Designing a nanobody against a TRM112-like protein

A phenylalanine on a short helix marks this site on the multifunctional methyltransferase subunit TRM112-like protein from Protostomia. Around it lie greasy side chains and charged groups. All structures and binding effects here are model predictions, not experimental findings.

The target sequence: MKLLTHNFLSSRFLKNVTTGYPLKLTIEEKNVVEAEIDVNFLKNVMVKIDYAVLYEAAKSVGEDENLPSPNAIVDIDSLNEQQLKQLHRVLVCLDVVIGSLECPETGRIFPIRDGIPNLLVNEDEVS

The starting nanobody: QVQLQESGGGLVQAGGSLRLSCAASGNIFFIFIAGWYRQAPGKEREFVAAILGEDETAYADSVKGRFTISRDNAKNTVYLQMNSLKPEDTAVYYCASDTWEYWGQGTQVTVSS

The two are predicted to dock like this:
């Protein structure tokens, strides 16, 4: 699971859940798959994400060094090389291979196995 | 694992329209974030459009107002509606999912003047 994916996941489909966001991430295993930096992609995506949530997710997996401040407005064109590389790394290259996602309201836990978050639930769990 | 299959490419005259489709099979959670990239001969692959979460979209500046990305979750399919096509849009178009871990094999779009 990529941290960009985490930024858009919620448990709002569950009964008695209002927002279900962000999901609490716990990591057991991570991997890094290198990819070329796409500045145009980053510019267009960064305006859509909750950066504070991305920062905290990266921090929870030990990847917050060189990231822009969690309270900053991230402007891709104003980042230094280290900041740009780290932002690209946490959005695109870092993969949570084994871990879990937890609903912040109910505590319902969803496993991550082989980099795949499993949000499948029984029909009686959905509203 | 996710498998992606593009379709809908072809030859079209400038000013014309095409609709590309990207059908996903396997674990459908990975269609949640999907995008389109394109590569012209002798050029690097470039970002075209992405759908992010439920309703968030992002577009490259070169296609804003002409292209529309959409998703049909019931069909596990992502679409790219391409309007007002220009010769500069000629490329192989690739569908990608899960922050570009999974890629289709591409579909050729050729725009003649």
């Amino acid at each position: 699971m990529k941290l960009l994916t985490h930024n858009f996941l919620s448990s709002r489909f569950l009964k008695n859940v209002t927002t279900g966001y962000p999901l609490k991430l716990t990591i057991e295993e991570k991997n890094v798959v290198e990819a070329e930096i796409d500045v145009n992609f980053l510019k267009n995506v960064m305006v859509k994400i909750d950066y504070a949530v991305l920062y905290e997710a990266a921090k929870s997996v030990g990847e917050d060094e060189n990231l822009p401040s969690p309270n900053a407005i991230v402007d891709i064109d104003s980042l230094n090389e280290q900041q740009l590389k780290q932002l690209h790394r946490v959005l695109v290259c870092l993969d949570v291979v084994i871990g879990s996602l937890e609903c912040p309201e109910t505590g319902r836990i969803f496993p991550i196995r082989d980099g795949i978050p499993n949000l499948l639930v029984n029909e009686d769990e959905v509203s | 694992q996710v498998q992606l299959q593009e379709s809908g490419g072809g030859l079209v005259q400038a000013g014309g329209s095409l609709r590309l489709s990207c059908a996903a099979s396997g674990n459908i959670f990975f269609i949640f974030i999907a995008g389109w990239y394109r590569q012209a001969p002798g050029k690097e692959r470039e970002f075209v459009a992405a759908i992010l979460g439920e309703d968030e979209t992002a577009y490259a500046d070169s296609v804003k107002g002409r292209f529309t990305i959409s998703r049909d979750n019931a069909k596990n399919t992502v679409y790219l509606q391409m309007n007002s096509l220009k010769p500069e849009d000629t490329a192989v178009y690739y569908c990608a999912s899960d922050t570009w871990e999974y890629w289709g094999q591409g579909t050729q779009v050729t725009v003649s003047s």

Numbering runs sequentially along each chain, without an antibody scheme. The binder's CDR1 loop meets the target's L4, T5, L9 and the loop around I116. CDR2 faces target F8, N44, V45 and K48, and CDR3 reaches target K2, L4, T5 and F41. Each trial makes replacements in the binder and is compared with the best design so far.

Problem: What does L52W/E56Q do in CDR2?

Solution: It is predicted to bind far worse. Binder L52 originally rests against target F8, V45 and K48, while binder E56 touches F8 and forms a salt bridge with K48. The variant adds bulk and removes a charge, but has no reliable pose to show which matters.

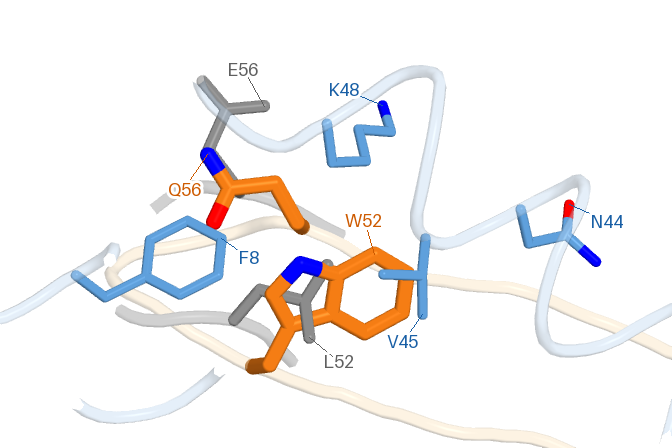
L52W/E56Q near target F8, N44, V45 and K48, with old side chains gray, new ones orange and target residues blue. Only one of the repeated predictions is pictured each time, with dashes for its possible hydrogen bonds; the text goes by what most predictions agree on, which may be fewer bonds.

Problem: How does L52W fare alone?

Solution: Predicted affinity is again far lower, and the pose uncertain. Tryptophan suffices for the loss even with binder E56 retained, perhaps because its double ring cannot fit among target F8, V45 and K48.

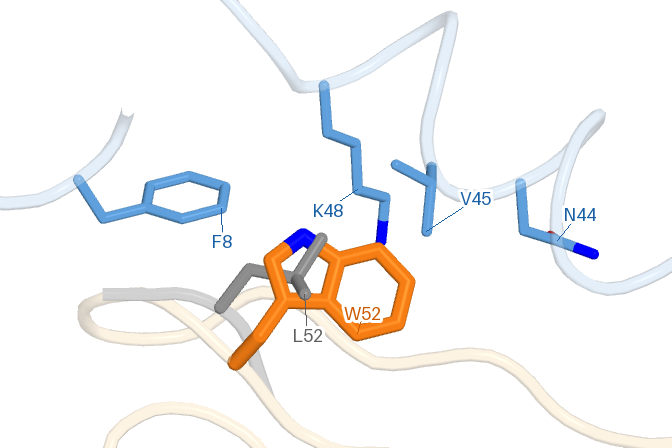
L52W beside target F8, N44, V45 and K48.

Problem: What follows from F32L/G53D, spanning CDR1 and CDR2?

Solution: The pair is predicted to weaken binding greatly. Binder F32 starts against target L9, and binder G53 only grazes target F8. Aspartate may put an awkward charge near that ring, but the variant cannot be placed confidently and neither replacement is isolated.

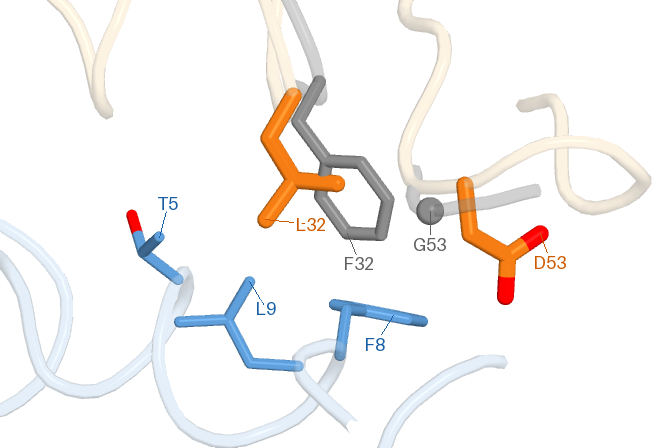
F32L/G53D with target T5, F8 and L9.

Problem: What if two CDR2 side chains shrink, with L52G/E56D?

Solution: Predicted binding is far worse, with no dependable pose. Glycine removes the side chain that covers target F8 and V45, and aspartate has less reach toward target K48. Either could contribute.

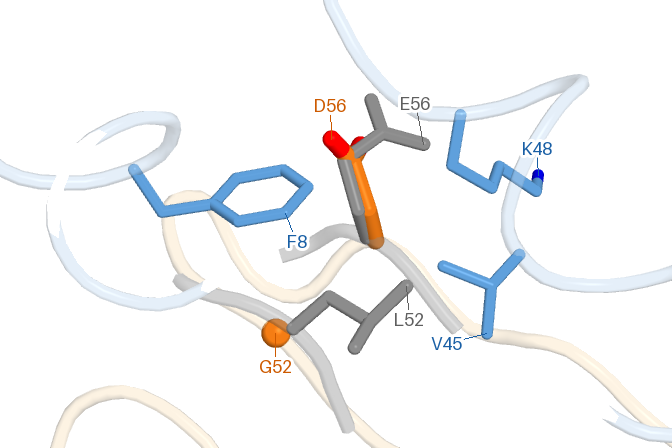
L52G/E56D laid onto the earlier design's pose, with target F8, V45 and K48.

Problem: What is the effect of F32G/D98G, in CDR1 and CDR3?

Solution: Predicted affinity is lower. Binder position 32 loses its contact with target L9, and position 98 trades a hydrogen bond to target T5 for a glancing touch on target K2. Binder F29 also leaves target L120. The cost cannot be divided between the two replacements.

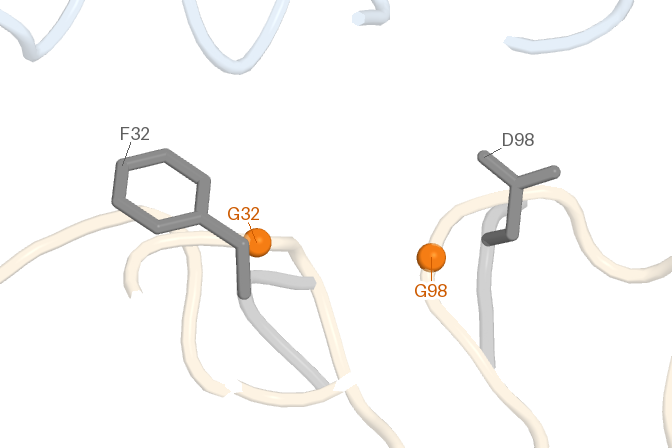
F32G/D98G, with the old binder laid onto the new pose.

Problem: How does L52F, a smaller aromatic than tryptophan, compare?

Solution: It too is predicted to bind far worse, and no trustworthy pose emerges. Phenylalanine is hydrophobic like leucine, so the space by target F8, V45 and K48 seems to select for shape as well.

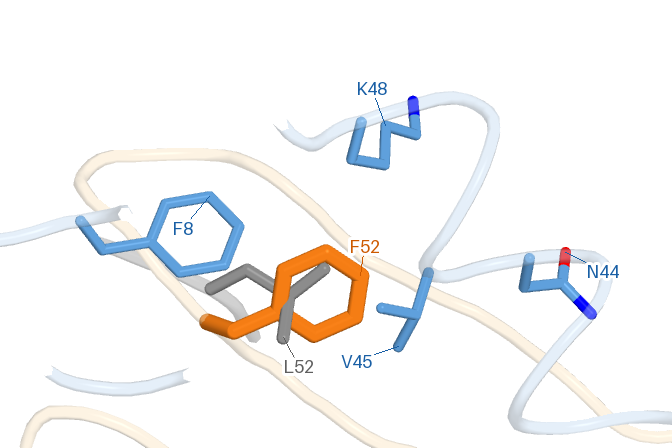
L52F among target F8, N44, V45 and K48.

Problem: What happens with A58R in CDR2?

Solution: Predicted affinity falls sharply. The binder's alanine sits against target N44. A long, positive arginine might crowd that helix or repel target K48, though the pose is too uncertain to tell.

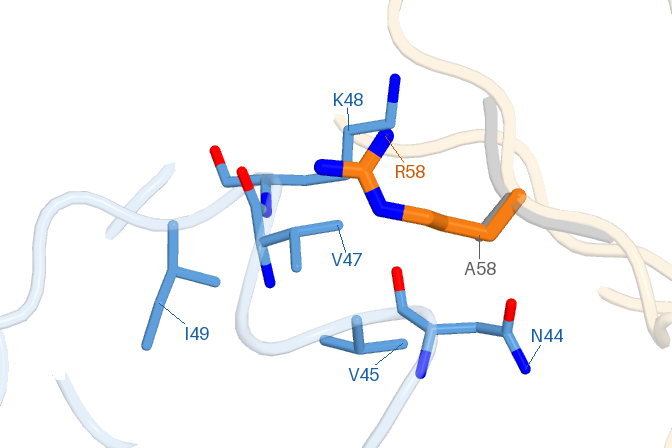
A58R near target N44, V45, V47, K48 and I49.

Problem: What does removing one carbon with I33V do in CDR1?

Solution: It is predicted to strengthen binding, and becomes the best design so far. Valine keeps isoleucine's contacts with target L4 and T5, while binder F30 gains one with target L120. The smaller side chain may let the loop settle more comfortably.

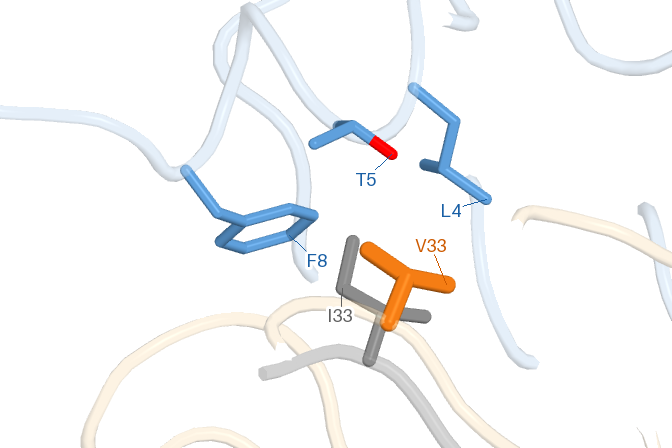
I33V beside target L4, T5 and F8.

Problem: With I33V in place, what comes of F29D in CDR1?

Solution: The variant is predicted to bind worse. Binder F29 now lies against target I116, whereas aspartate finds no stable partner, and binder F30 loses target L120. A charge appears poorly suited to this greasy patch.

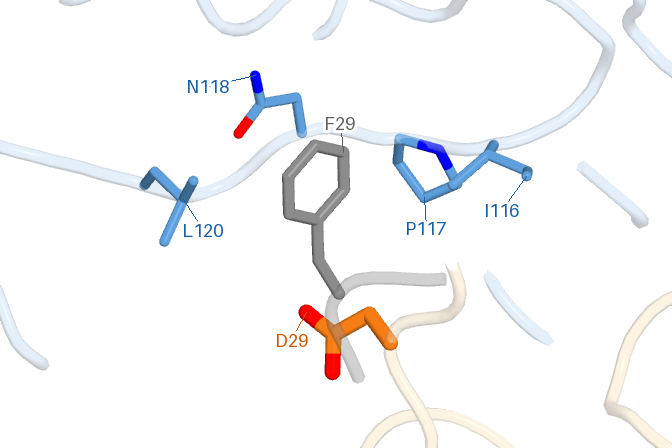
F29D with target I116, P117, N118 and L120.

Problem: How does I31N/T99V, in CDR1 and CDR3, change things?

Solution: Predicted affinity is higher, and both replacements are carried forward. Binder T99 touches target L4; valine also meets target K2 and V92 and makes a backbone hydrogen bond to K2. Swapping a hydroxyl for a methyl plausibly suits these nonpolar surfaces, although binder F30 loses target L120. Binder position 31 has no lasting contact either way, so the contacts point to valine without isolating it.

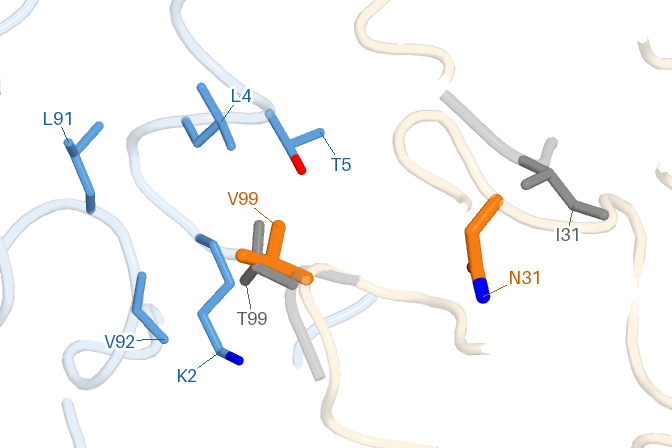
I31N/T99V with target K2, L4, T5, L91 and V92.

Problem: What do two valines, N27V/L52V, do in CDR1 and CDR2?

Solution: They are predicted to weaken binding greatly. Binder position 27 just brushes target I116 before and after. Binder V52 keeps target F8 but loses V45 and K48, making its shorter reach the likelier cause.

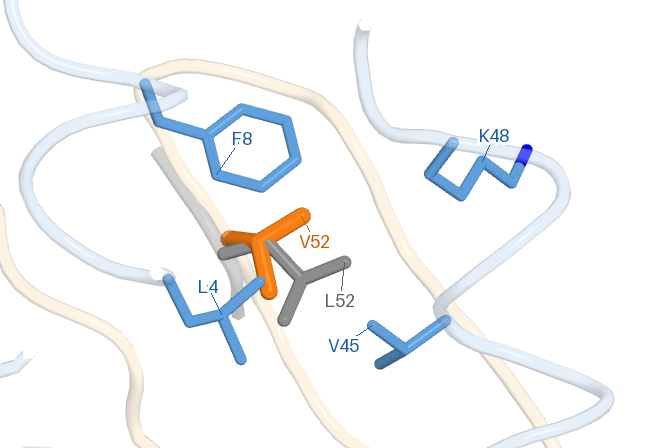
L52V with target L4, F8, V45 and K48.

Problem: What is the result of F32G/V99L?

Solution: Predicted affinity is far lower. Binder F32 by now covers target T5, L9 and P117, while glycine only skims T5. Leucine at binder position 99 keeps target K2 and L4 and reaches F41, but loses V92 and the backbone hydrogen bond to K2.

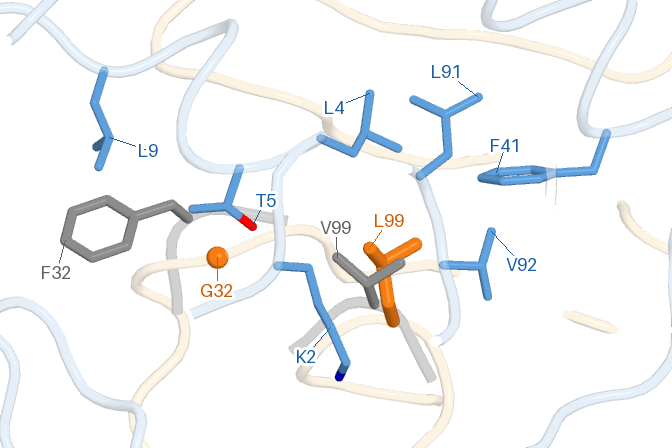
F32G/V99L with target K2, L4, T5, L9, F41, L91 and V92.

Problem: What does F32G do by itself?

Solution: Predicted binding is about unchanged, and the replacement is not kept. The ring's contacts with target T5, L9 and P117 largely vanish, but binder D98 gains a salt bridge with target K2, which may compensate. This implicates V99L in the previous loss, at least alongside glycine.

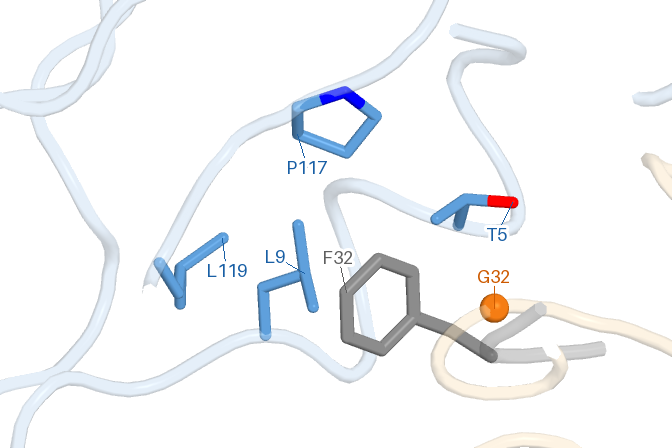
F32G near target T5, L9, P117 and L119.

Problem: How does Y59F/E101L, in CDR2 and CDR3, fare?

Solution: Predicted affinity is much the same, so neither is retained. Binder position 59 grazes target N44 with or without its hydroxyl. Leucine removes binder E101's negative charge from beside target D95 and touches target V33. The contacts do not explain why this brings no net gain.

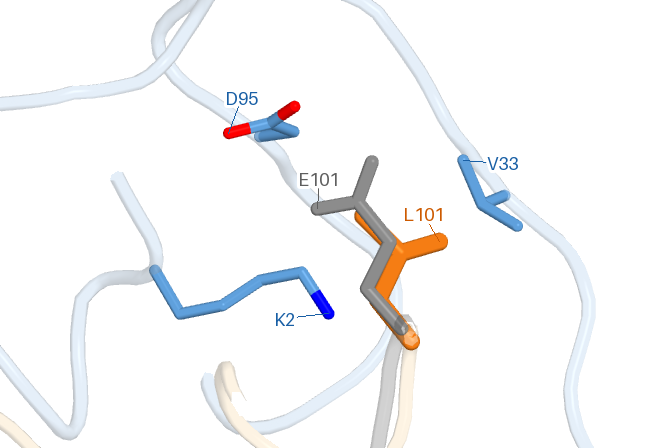
E101L with target K2, V33 and D95.

Problem: What about L52V/E101D?

Solution: This pair is predicted to bind far worse. Binder D101 gains a salt bridge with target K2 but remains near the like-charged target D95. Binder V52 again loses target V45 and K48. Valine is never tested alone here, but two large losses with different companions cast suspicion on it.

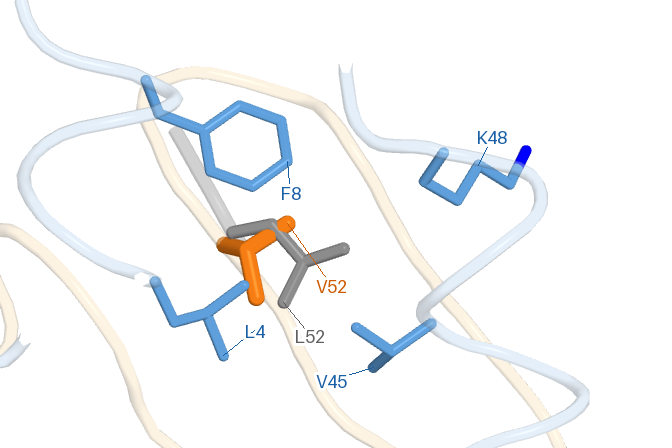
L52V beside target L4, F8, V45 and K48.

Problem: What does F32I/E101Q do?

Solution: Predicted affinity is higher, and both replacements are kept. Binder position 32 moves from target T5, L9 and P117 to I116, while binder N31 takes up L9 and binder V33 gains a backbone hydrogen bond to T5. Neutral Q101 hydrogen-bonds to target K2 without glutamate's repulsion from target D95. Either the rearranged loop or the glutamine could supply the gain.

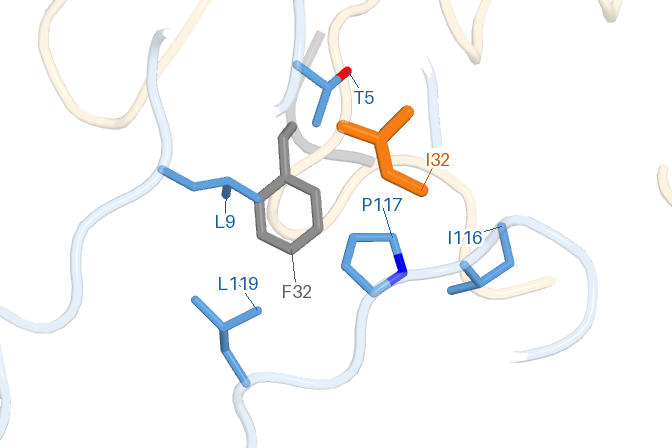
F32I with target T5, L9, I116, P117 and L119.

The best design overall carries I31N/F32I/I33V/T99V/E101Q. It has a confidently modelled interface and is predicted to bind far better than the start.

Its sequence: QVQLQESGGGLVQAGGSLRLSCAASGNIFFNIVAGWYRQAPGKEREFVAAILGEDETAYADSVKGRFTISRDNAKNTVYLQMNSLKPEDTAVYYCASDVWQYWGQGTQVTVSS

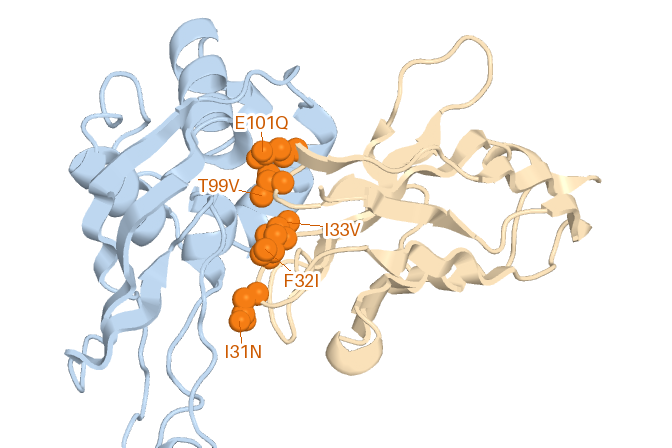
The final complex, with the target pale blue, the binder pale orange and side chains that differ from the start as orange spheres.

The predictions favor leucine at binder position 52, against target F8 and K48, and alanine over arginine at 58, against target N44. Binder E56 keeps its salt bridge with K48, though it is never tested alone. Framework F47 and CDR3 W100, never replaced, cover target F41.

Near target L4, the predictions favor compact valines at binder positions 33 and 99. Position 32 is more tolerant, with isoleucine in the best design. Beside target K2 and D95, that design pairs binder D98 with a neutral hydrogen-bonding glutamine at 101. The choices to avoid, by these predictions, are aromatics and probably shorter side chains at binder position 52, arginine at 58, aspartate at 29 and probably leucine at 99.